An antibody Fv against a Mycolicibacterium DUF3168 domain-containing protein

The surface this Fv covers on the DUF3168 domain-containing protein from Mycolicibacterium is the end of a helix, the loop running out of it, and one face of a neighbouring helix. All structures and binding effects here are computational predictions rather than laboratory measurements.

The target sequence is: MTVVAPDVEELAKGCTADALAGQGLSWPVKDRTPDPRPARFVKLIVTGGRKGNLRIAQYLVTARVHTPLGEAAECGRVAREIAGALEWASETDSPVARTNVESCARLDDPDLKETAVYQVVVSWLIAIPV

The starting Fv is: VH: QVQLVQSGAEVKKPGSSVKVSCKASGYTFTGYNLHWVRQAPGQGLEWMGWINTYEGETQYNEKFKGRVTITADKSTSTAYMELSSLRSEDTAVYYCARADGGLAYWGQGTTVTVSS VL: DIQMTQSPSSLSASVGDRVTITCKASQNIGYYLAWYQQKPGKAPKSLISSRNTLQSGVPSRFSGSGSGTDFTLTISSLQPEDFATYFCQQFFNRVWTFGQGTKVEIK

The two are predicted to dock like this:
């Protein structure tokens, strides 16, 4: 029997999708911009994965929430909901042992003139089963 | 001006099925989940399930699992709820609702009567 | 499933009264609670989302408070149009549940 490390990206995508469902939103959560580009979506990137000697790995979960520019208030509200959900992951039955919200702030992209963007960064400490 | 317009009243026999439609307008259909809620005469509200209108994922109340199917048609901005193996206790008003931090917008309701 | 219990199940009140309805969740649901008003023969109407956010067009006499497991809907000065049934509802997780309702009747 092989013990496989958690797919942290899938875990983070699931947590984010659950937060959106709790808000009643059908916004896609993807690691790449969907084609065709929807007006409302979350781009989610997981980086890090450096392991310590105790089978613990630290990751950064970055979620970029996109809406039409005229909906920047909703974009920010949804970003804060996602930040809360990613932080709450340590209180669930999951391998996420600790969380910290590093930022939740507006991050306009000059190449996306009609889009509001908020960036959420949450650190996750993952316990990897032995 | 979000609108949810439901199909008309239905009278059904026990053991049959009913399919209620909900046509949405005034917003981007694929941006928001659609929910179905029913209310039997003199009773409270009962959540039946939702559909993610972008990807088609569904979540159902376990009470109805196996009997309820929620679908959506992006091209017509219409959601459907089908309830099978109808019983007299399924007599109710069935509502569709669009979520926005709770159920912000509601259809007018569709009365389904199940009688022999 | 998260169970939602409202109290009272019904109450009688006069125009001008302060009315308080409570809702208790079977587990911590944070702030993820909505309140609805329903009049006979009509669809429910959203009053409050996220425990305390008043929906558009809802009079300021309605307010919500609480967090975790205990939530309150308050009508500061009851008006004739407020006689209705009120429901709380949690949207903490993917499975949503309503309270059983509270009927507010004229005294």
């Amino acid at each position: 029997m092989t013990v496989v490390a958690p797919d942290v990206e899938e875990l983070a995508k699931g947590c984010t999708a659950d937060a959106l469902a709790g808000q009643g939103l059908s916004w896609p959560v993807k690691d790449r911009t969907p084609d065709p580009r929807p007006a409302r979506f979350v781009k989610l990137i997981v980086t890090g994965g450096r392991k310590g000697n105790l089978r613990i790995a630290q990751y950064l979960v970055t979620a970029r929430v996109h809406t039409p520019l005229g909906e920047a208030a909703e974009c920010g509200r949804v970003a804060r909901e996602i930040a809360g959900a990613l932080e709450w992951a340590s209180e669930t039955d999951s391998p996420v042992a600790r969380t910290n919200v590093e930022s939740c702030a507006r991050l306009d992209d000059p190449d996306l003139k009609e889009t509001a963007v908020y960036q959420v960064v949450v650190s996750w400490l993952i316990a990897i089963p032995v | 001006q979000v609108q949810l317009v439901q199909s008309g009243a239905e009278v059904k026999k026990p053991g049959s099925s009913v399919k209620v439609s909900c046509k949405a307008s005034g917003y981007t259909f694929t941006g928001y989940n659609l929910h179905w809620v029913r209310q039997a005469p003199g009773q409270g509200l009962e959540w039946m399930g939702w559909i993610n209108t972008y990807e088609g994922e569904t979540q159902y109340n376990e009470k109805f699992k196996g009997r309820v199917t929620i679908t959506a048609d992006k091209s017509t901005s219409t959601a459907y709820m089908e309830l099978s193996s109808l019983r007299s206790e399924d007599t109710a008003v069935y509502y569709c609702a669009r979520a926005d931090g709770g159920l912000a917008y509601w259809g007018q309701g569709t009365t389904v009567t199940v009688s022999s | 499933d998260i169970q939602m219990t409202q109290s009272p199940s019904s109450l009688s009140a006069s125009v001008g009264d302060r009315v308080t309805i409570t809702c208790k969740a079977s587990q911590n649901i944070g702030y993820y609670l909505a309140w609805y008003q329903q009049k006979p023969g009509k669809a429910p109407k959203s009053l409050i989302s996220s425990r305390n956010t008043l929906q558009s067009g809802v009079p300021s006499r309605f307010s919500g408070s609480g967090s975790g497991t205990d939530f309150t809907l308050t009508i500061s000065s009851l008006q004739p149009e407020d006689f209705a049934t009120y429901f709380c509802q949690q949207f903490f997780n993917r499975v949503w549940t309503f309270g059983q309702g509270t009927k507010v009747e004229i005294k």

Numbering is sequential along each chain. Binder residues are marked VH or VL, and unmarked residues are the target's. Initially, VH covers the loop from Gly24 to Lys30, while VL meets the helical residues Asp18, Gly22 and Glu81. Each step is compared with the reference, the best design up to that point.

Under VH N52F, predicted affinity falls steeply. VH Asn52, in CDR-H2, rests against Ser26, and with phenylalanine there the complex can no longer be modelled with confidence. The ring is probably too bulky for a spot so close to the loop.

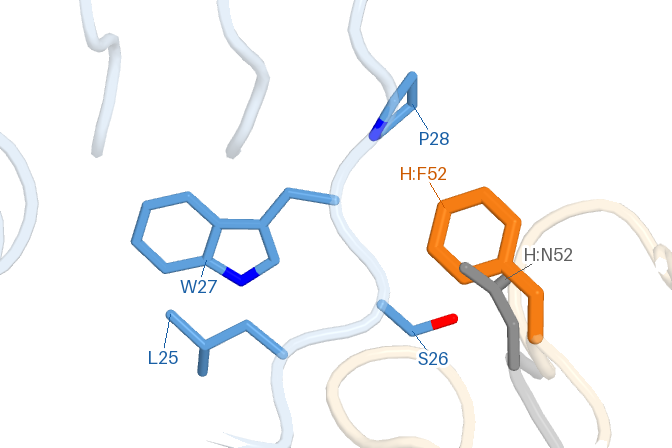
VH N52F beside target Leu25, Ser26, Trp27 and Pro28, with the old side chain gray, the new one orange and the target's residues blue. Each close-up shows one of several predicted models, with close polar atoms joined by dashes; the text counts only contacts that most of the models share.

With VL G30N and VL W96F, the design is predicted to outperform the reference, and it takes its place. VL Gly30, in CDR-L1, has no steady contact, whereas asparagine reaches Trp88. In CDR-L3, VL Phe96 lies against Gly22 just as the tryptophan did. The added contact is an appealing explanation, but the two substitutions are not separated.

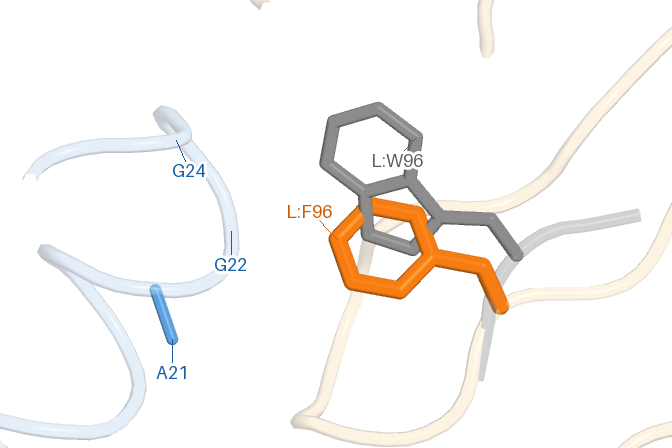
VL W96F with target Ala21, Gly22 and Gly24.

Combining VH N33K, VL Y32K and VL F91G seems, in the model, to hurt binding badly. In the reference, VH Asn33 of CDR-H1 hydrogen-bonds to Gly24 and Ser26, VL Tyr32 hydrogen-bonds to Glu81, and VL Phe91 sits on Gly22. The variant has no reliable placement on the target, so we cannot say which change matters most.

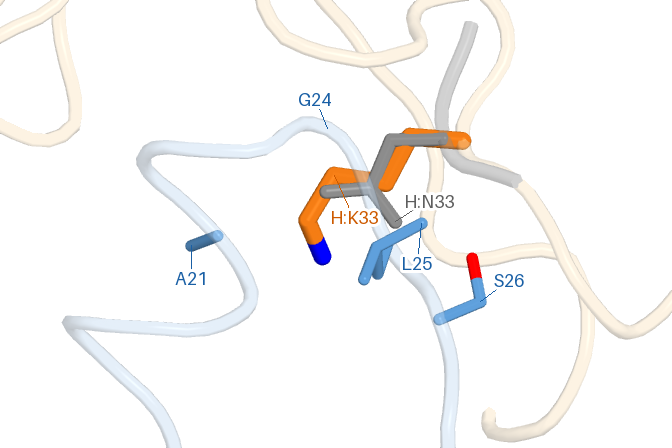
VH N33K with target Ala21, Gly24, Leu25 and Ser26.

The variant carrying VH G31D and VH Y32N is expected to bind about as well as the reference, which stays. VH Asp31 keeps the glycine's backbone hydrogen bonds to Ser26 and Trp27 and adds a salt bridge to Arg40. VH Asn32 preserves the backbone bond to Ser26 but gives up the tyrosine's packing on Leu25, and VL Phe96 leaves Gly22. Gains and losses may cancel.

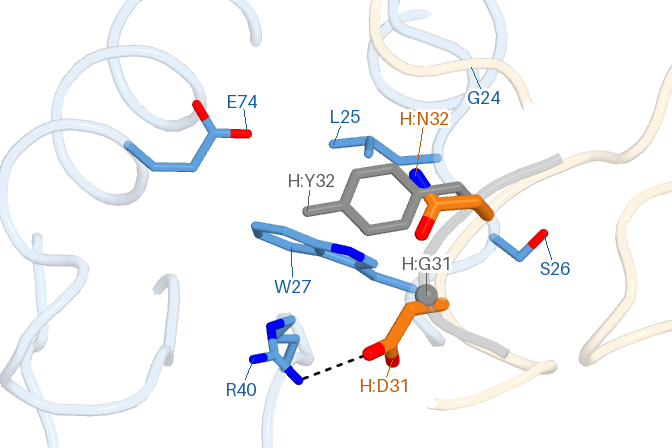
VH G31D and Y32N with target Gly24, Leu25, Ser26, Trp27, Arg40 and Glu74.

Together, VH A99S and VL N30Y greatly weaken predicted binding. In CDR-H3, VH Ala99 only grazes Gln23 and Gly24; serine settles onto Gly24, perhaps burying a hydroxyl without a partner. VL Tyr30 merely brushes Trp88, where the asparagine packed. CDR-L3 also loosens, with VL Phe92, VL Arg94 and VL Phe96 losing their packing on Trp88, Asp18 and Gly22 respectively.

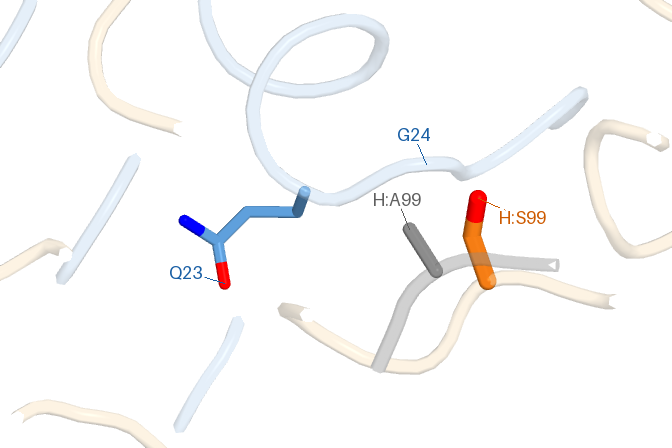
VH A99S with target Gln23 and Gly24.

Should VH G31D be paired with VL N30Y, modelled recognition continues much as before, and neither is kept. VH Asp31 again bridges to Arg40, VL Tyr30 again has little hold on Trp88, and VL Phe96 slips off Gly22. Since the tyrosine is tolerated here, suspicion for the previous loss shifts toward VH Ser99, although the salt bridge could be masking a cost.

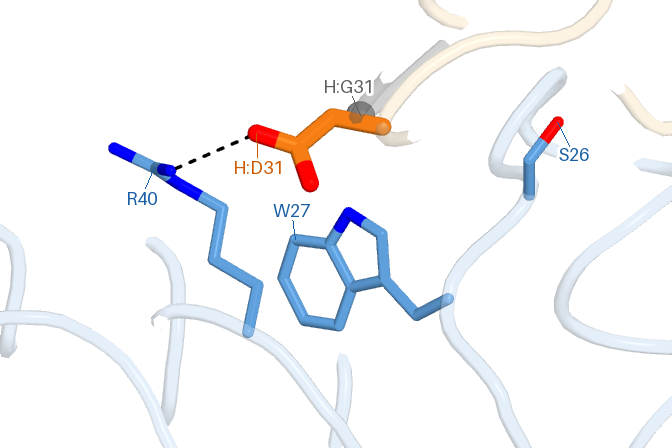
VH G31D with target Ser26, Trp27 and Arg40.

Under VH N33L, computed affinity moves downward. Leucine keeps the backbone bond to Gly24 and packs on Ala21, Gly24, Leu25 and Ser26, but the asparagine's hydrogen bonds to Ser26 disappear. Nearby, VH Trp50 leaves Ala21, and VH Thr53 loses a backbone bond to Ser26 while VH Thr30 gains one. Broader hydrophobic contact apparently cannot replace a well-placed amide.

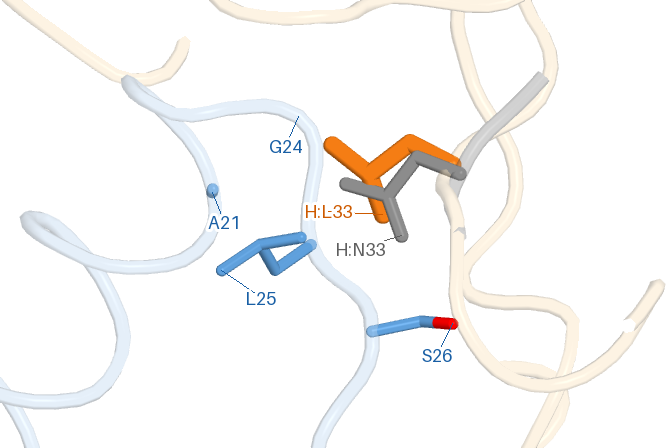
VH N33L with target Ala21, Gly24, Leu25 and Ser26.

With VL F91N, the design is predicted to beat the reference, and the substitution is carried forward. Phenylalanine simply lies against Gly22, whereas asparagine hydrogen-bonds to its backbone. Carbonyls at the end of a helix often lack partners, so an amide donor plausibly suits this site better than a ring.

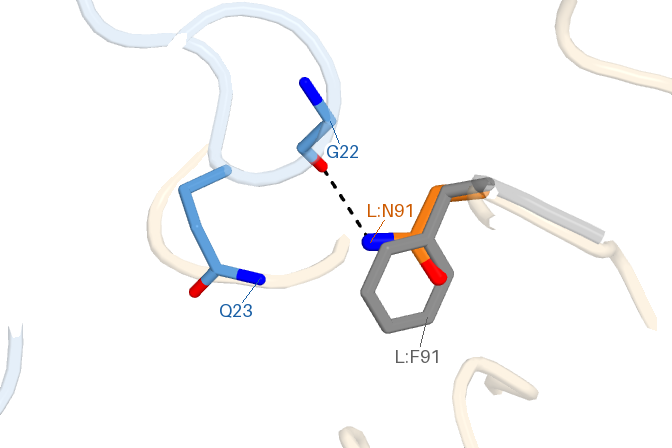
VL F91N with target Gly22 and Gln23.

The pair VH N33S and VL N91E appears very damaging to predicted binding. VH Ser33 retains the backbone bonds and reaches the Gly24 backbone with its hydroxyl, but the side-chain bond to Ser26 is gone. VL Glu91, normally unable to donate a hydrogen bond, scarcely meets Gly22. VH Tyr32 and VL Tyr32 also lose their bonds to Ser26 and Glu81, and new packing by VL Arg94 on Ala17 and Ala21 evidently does not compensate.

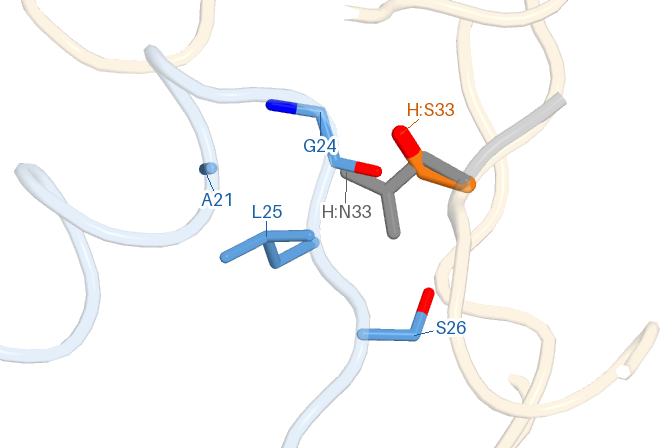
VH N33S with target Ala21, Gly24, Leu25 and Ser26.

The variant with VH T30Y, VH Y32Q and VL Y32M is expected to be far less able to bind. In the reference, VH Thr30 skims Ser26, VH Tyr32 packs on Leu25, and VL Tyr32 bonds to Glu81. No trustworthy complex emerges afterwards. Crowding beside the loop and loss of the Glu81 partner are both possible causes.

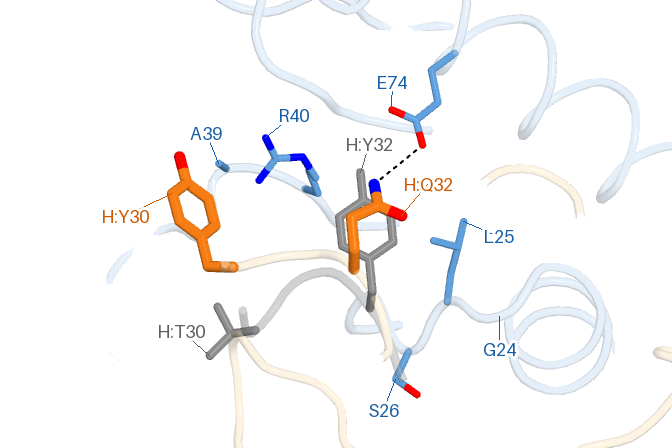
VH T30Y and Y32Q with target Gly24, Leu25, Ser26, Ala39, Arg40 and Glu74.

On its own, VL Y31N weakens binding in the prediction. VL Tyr31, in CDR-L1, just reaches Glu81, and the shorter asparagine makes no steady contact. So small a change in contacts does not really explain the loss.

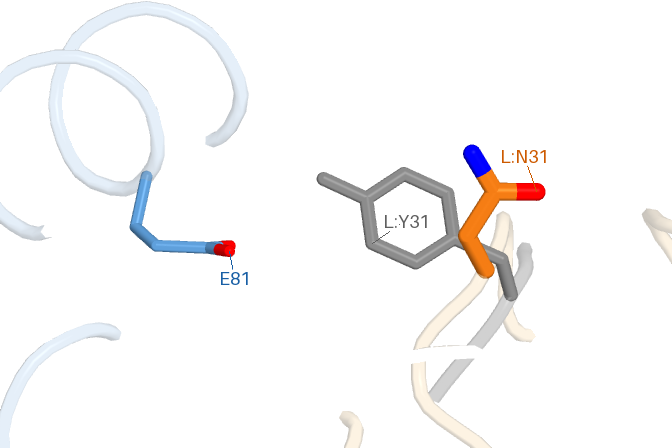
VL Y31N with target Glu81.

Should VH G31A and VH A99V be made, predicted recognition improves, and this becomes the reference. VH Ala31 keeps the glycine's backbone bonds to Ser26 and Trp27. VH Val99 packs against Gln23 and Gly24, which alanine hardly reached, and VH Asp100 no longer sits near the like-charged Glu74. A nonpolar filling at VH 99 would fit both this result and the serine's, though neither isolates the position.

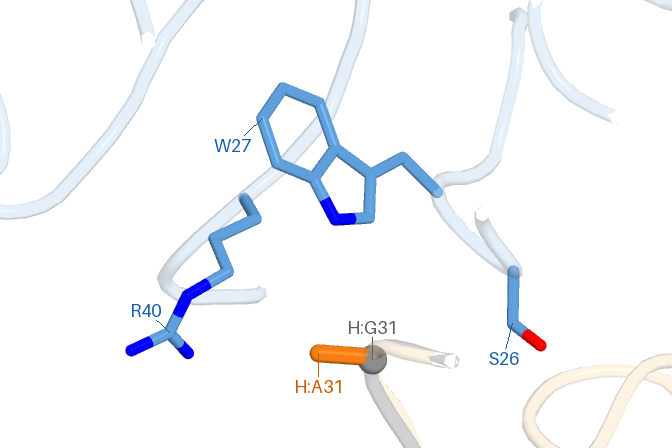
VH G31A with target Ser26, Trp27 and Arg40.

Under VH A31D and VL Y32K, computed affinity hardly moves, and the reference stands. VH Asp31 adds packing and a salt bridge with Arg40, while VL Lys32 turns the hydrogen bond to Glu81 into a salt bridge. Meanwhile VH Tyr54 leaves Pro38 and VL Asn30 leaves Trp88. Exposed charge pairs may barely repay the cost of shedding water.

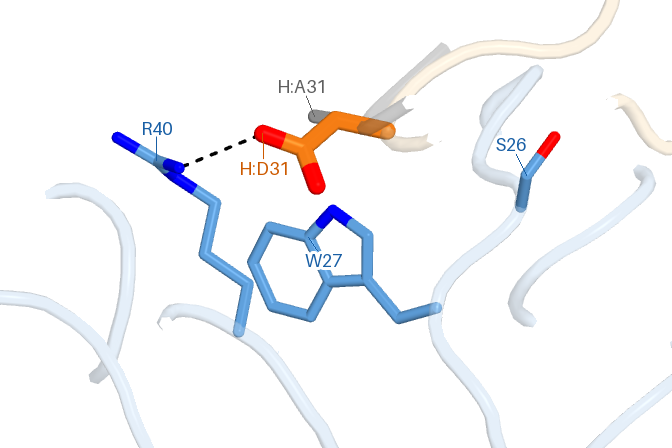
VH A31D with target Ser26, Trp27 and Arg40.

With VL Y31H and VL R94G, the design is predicted to match the reference without displacing it. VL Tyr31 by now hydrogen-bonds to Glu81, which histidine only brushes. Glycine at VL 94 gives up the arginine's packing and salt bridge with Asp18. Neither interaction appears essential.

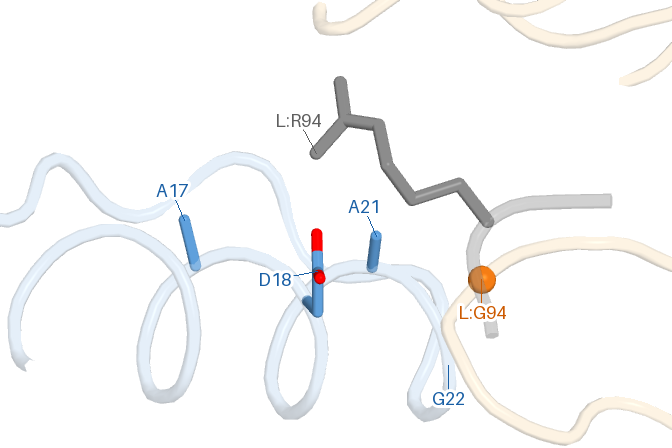
VL R94G with target Ala17, Asp18, Ala21 and Gly22.

The combination of VH Y32M, VH L34I and VL N93G seems to help modelled binding, and all are carried forward. VH Met32 preserves the tyrosine's packing on Leu25 and backbone bond to Ser26, while VH 34 has no steady target contact either way. VL Asn93 hardly meets Gly22, but glycine forms a backbone-to-backbone hydrogen bond with it, perhaps because it lets CDR-L3 bend closer. VH Ala31 also gains packing on Arg40. The credit belongs to the set.

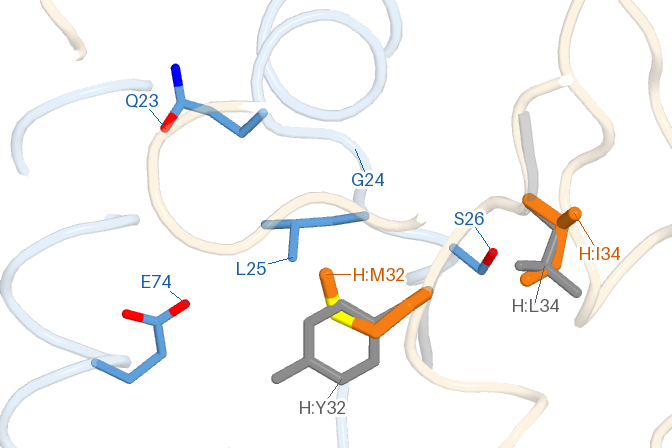
VH Y32M and L34I with target Gln23, Gly24, Leu25, Ser26 and Glu74.

The VL Y32K variant is expected to be about as able to bind as the reference, and is not adopted. Lysine again swaps the hydrogen bond to Glu81 for a salt bridge, and VL Tyr31 gains a bond to that glutamate, but VH Ala31 leaves Arg40 and VL Gly93 loses its bond to Gly22. This tolerance suggests that the earlier failure with VH N33K and VL F91G owed more to one or both of those.

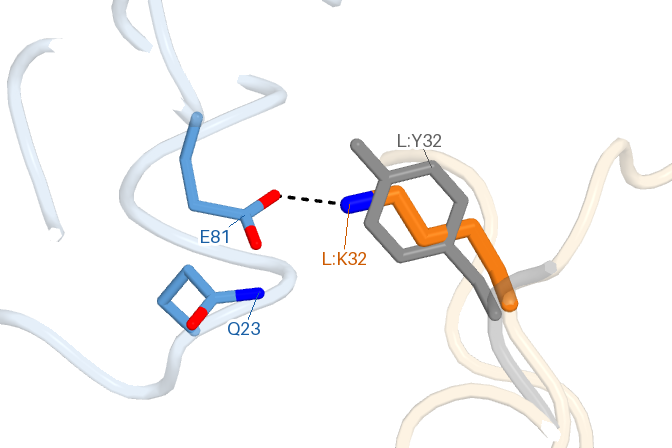
VL Y32K with target Gln23 and Glu81.

The best design overall carries VH G31A, Y32M, L34I and A99V with VL G30N, F91N, N93G and W96F. Its interface is confidently modelled, and it is predicted to bind far better than the start.

Its sequence is: VH: QVQLVQSGAEVKKPGSSVKVSCKASGYTFTAMNIHWVRQAPGQGLEWMGWINTYEGETQYNEKFKGRVTITADKSTSTAYMELSSLRSEDTAVYYCARVDGGLAYWGQGTTVTVSS VL: DIQMTQSPSSLSASVGDRVTITCKASQNINYYLAWYQQKPGKAPKSLISSRNTLQSGVPSRFSGSGSGTDFTLTISSLQPEDFATYFCQQNFGRVFTFGQGTKVEIK

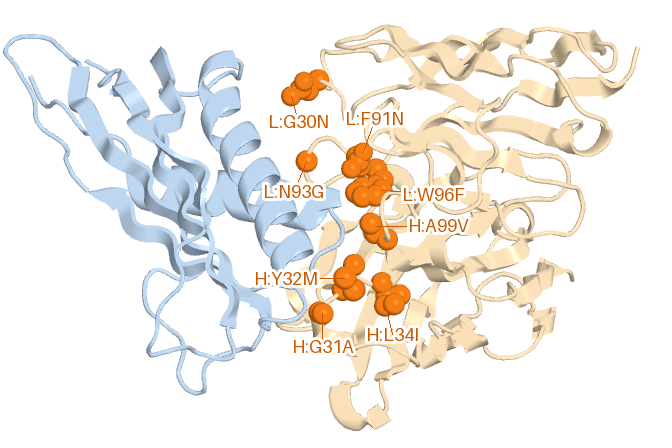
The whole final complex, with the target pale blue, the binder pale orange and side chains that differ from the start as orange spheres.

The predictions favor a close fit to the exposed backbone from Gly22 to Trp27. Around Ser26, that means asparagine at VH 33, a compact side chain at VH 52, and the backbone bonds of VH 31 and 32. At Gly22 they favor an amide donor at VL 91. Less certainly, since these arrive in combinations, they favor glycine at VL 93, valine at VH 99, methionine over Leu25 at VH 32, phenylalanine at VL 96, and asparagine against Trp88 at VL 30. Glu81 accepts tyrosine or lysine at VL 32, while added salt bridges there or to Arg40 bring no clear predicted gain. The things to avoid are a phenyl ring at VH 52, replacing VH Asn33, shortening VL Tyr31 to asparagine and, tentatively, serine at VH 99 or an acid at VL 91.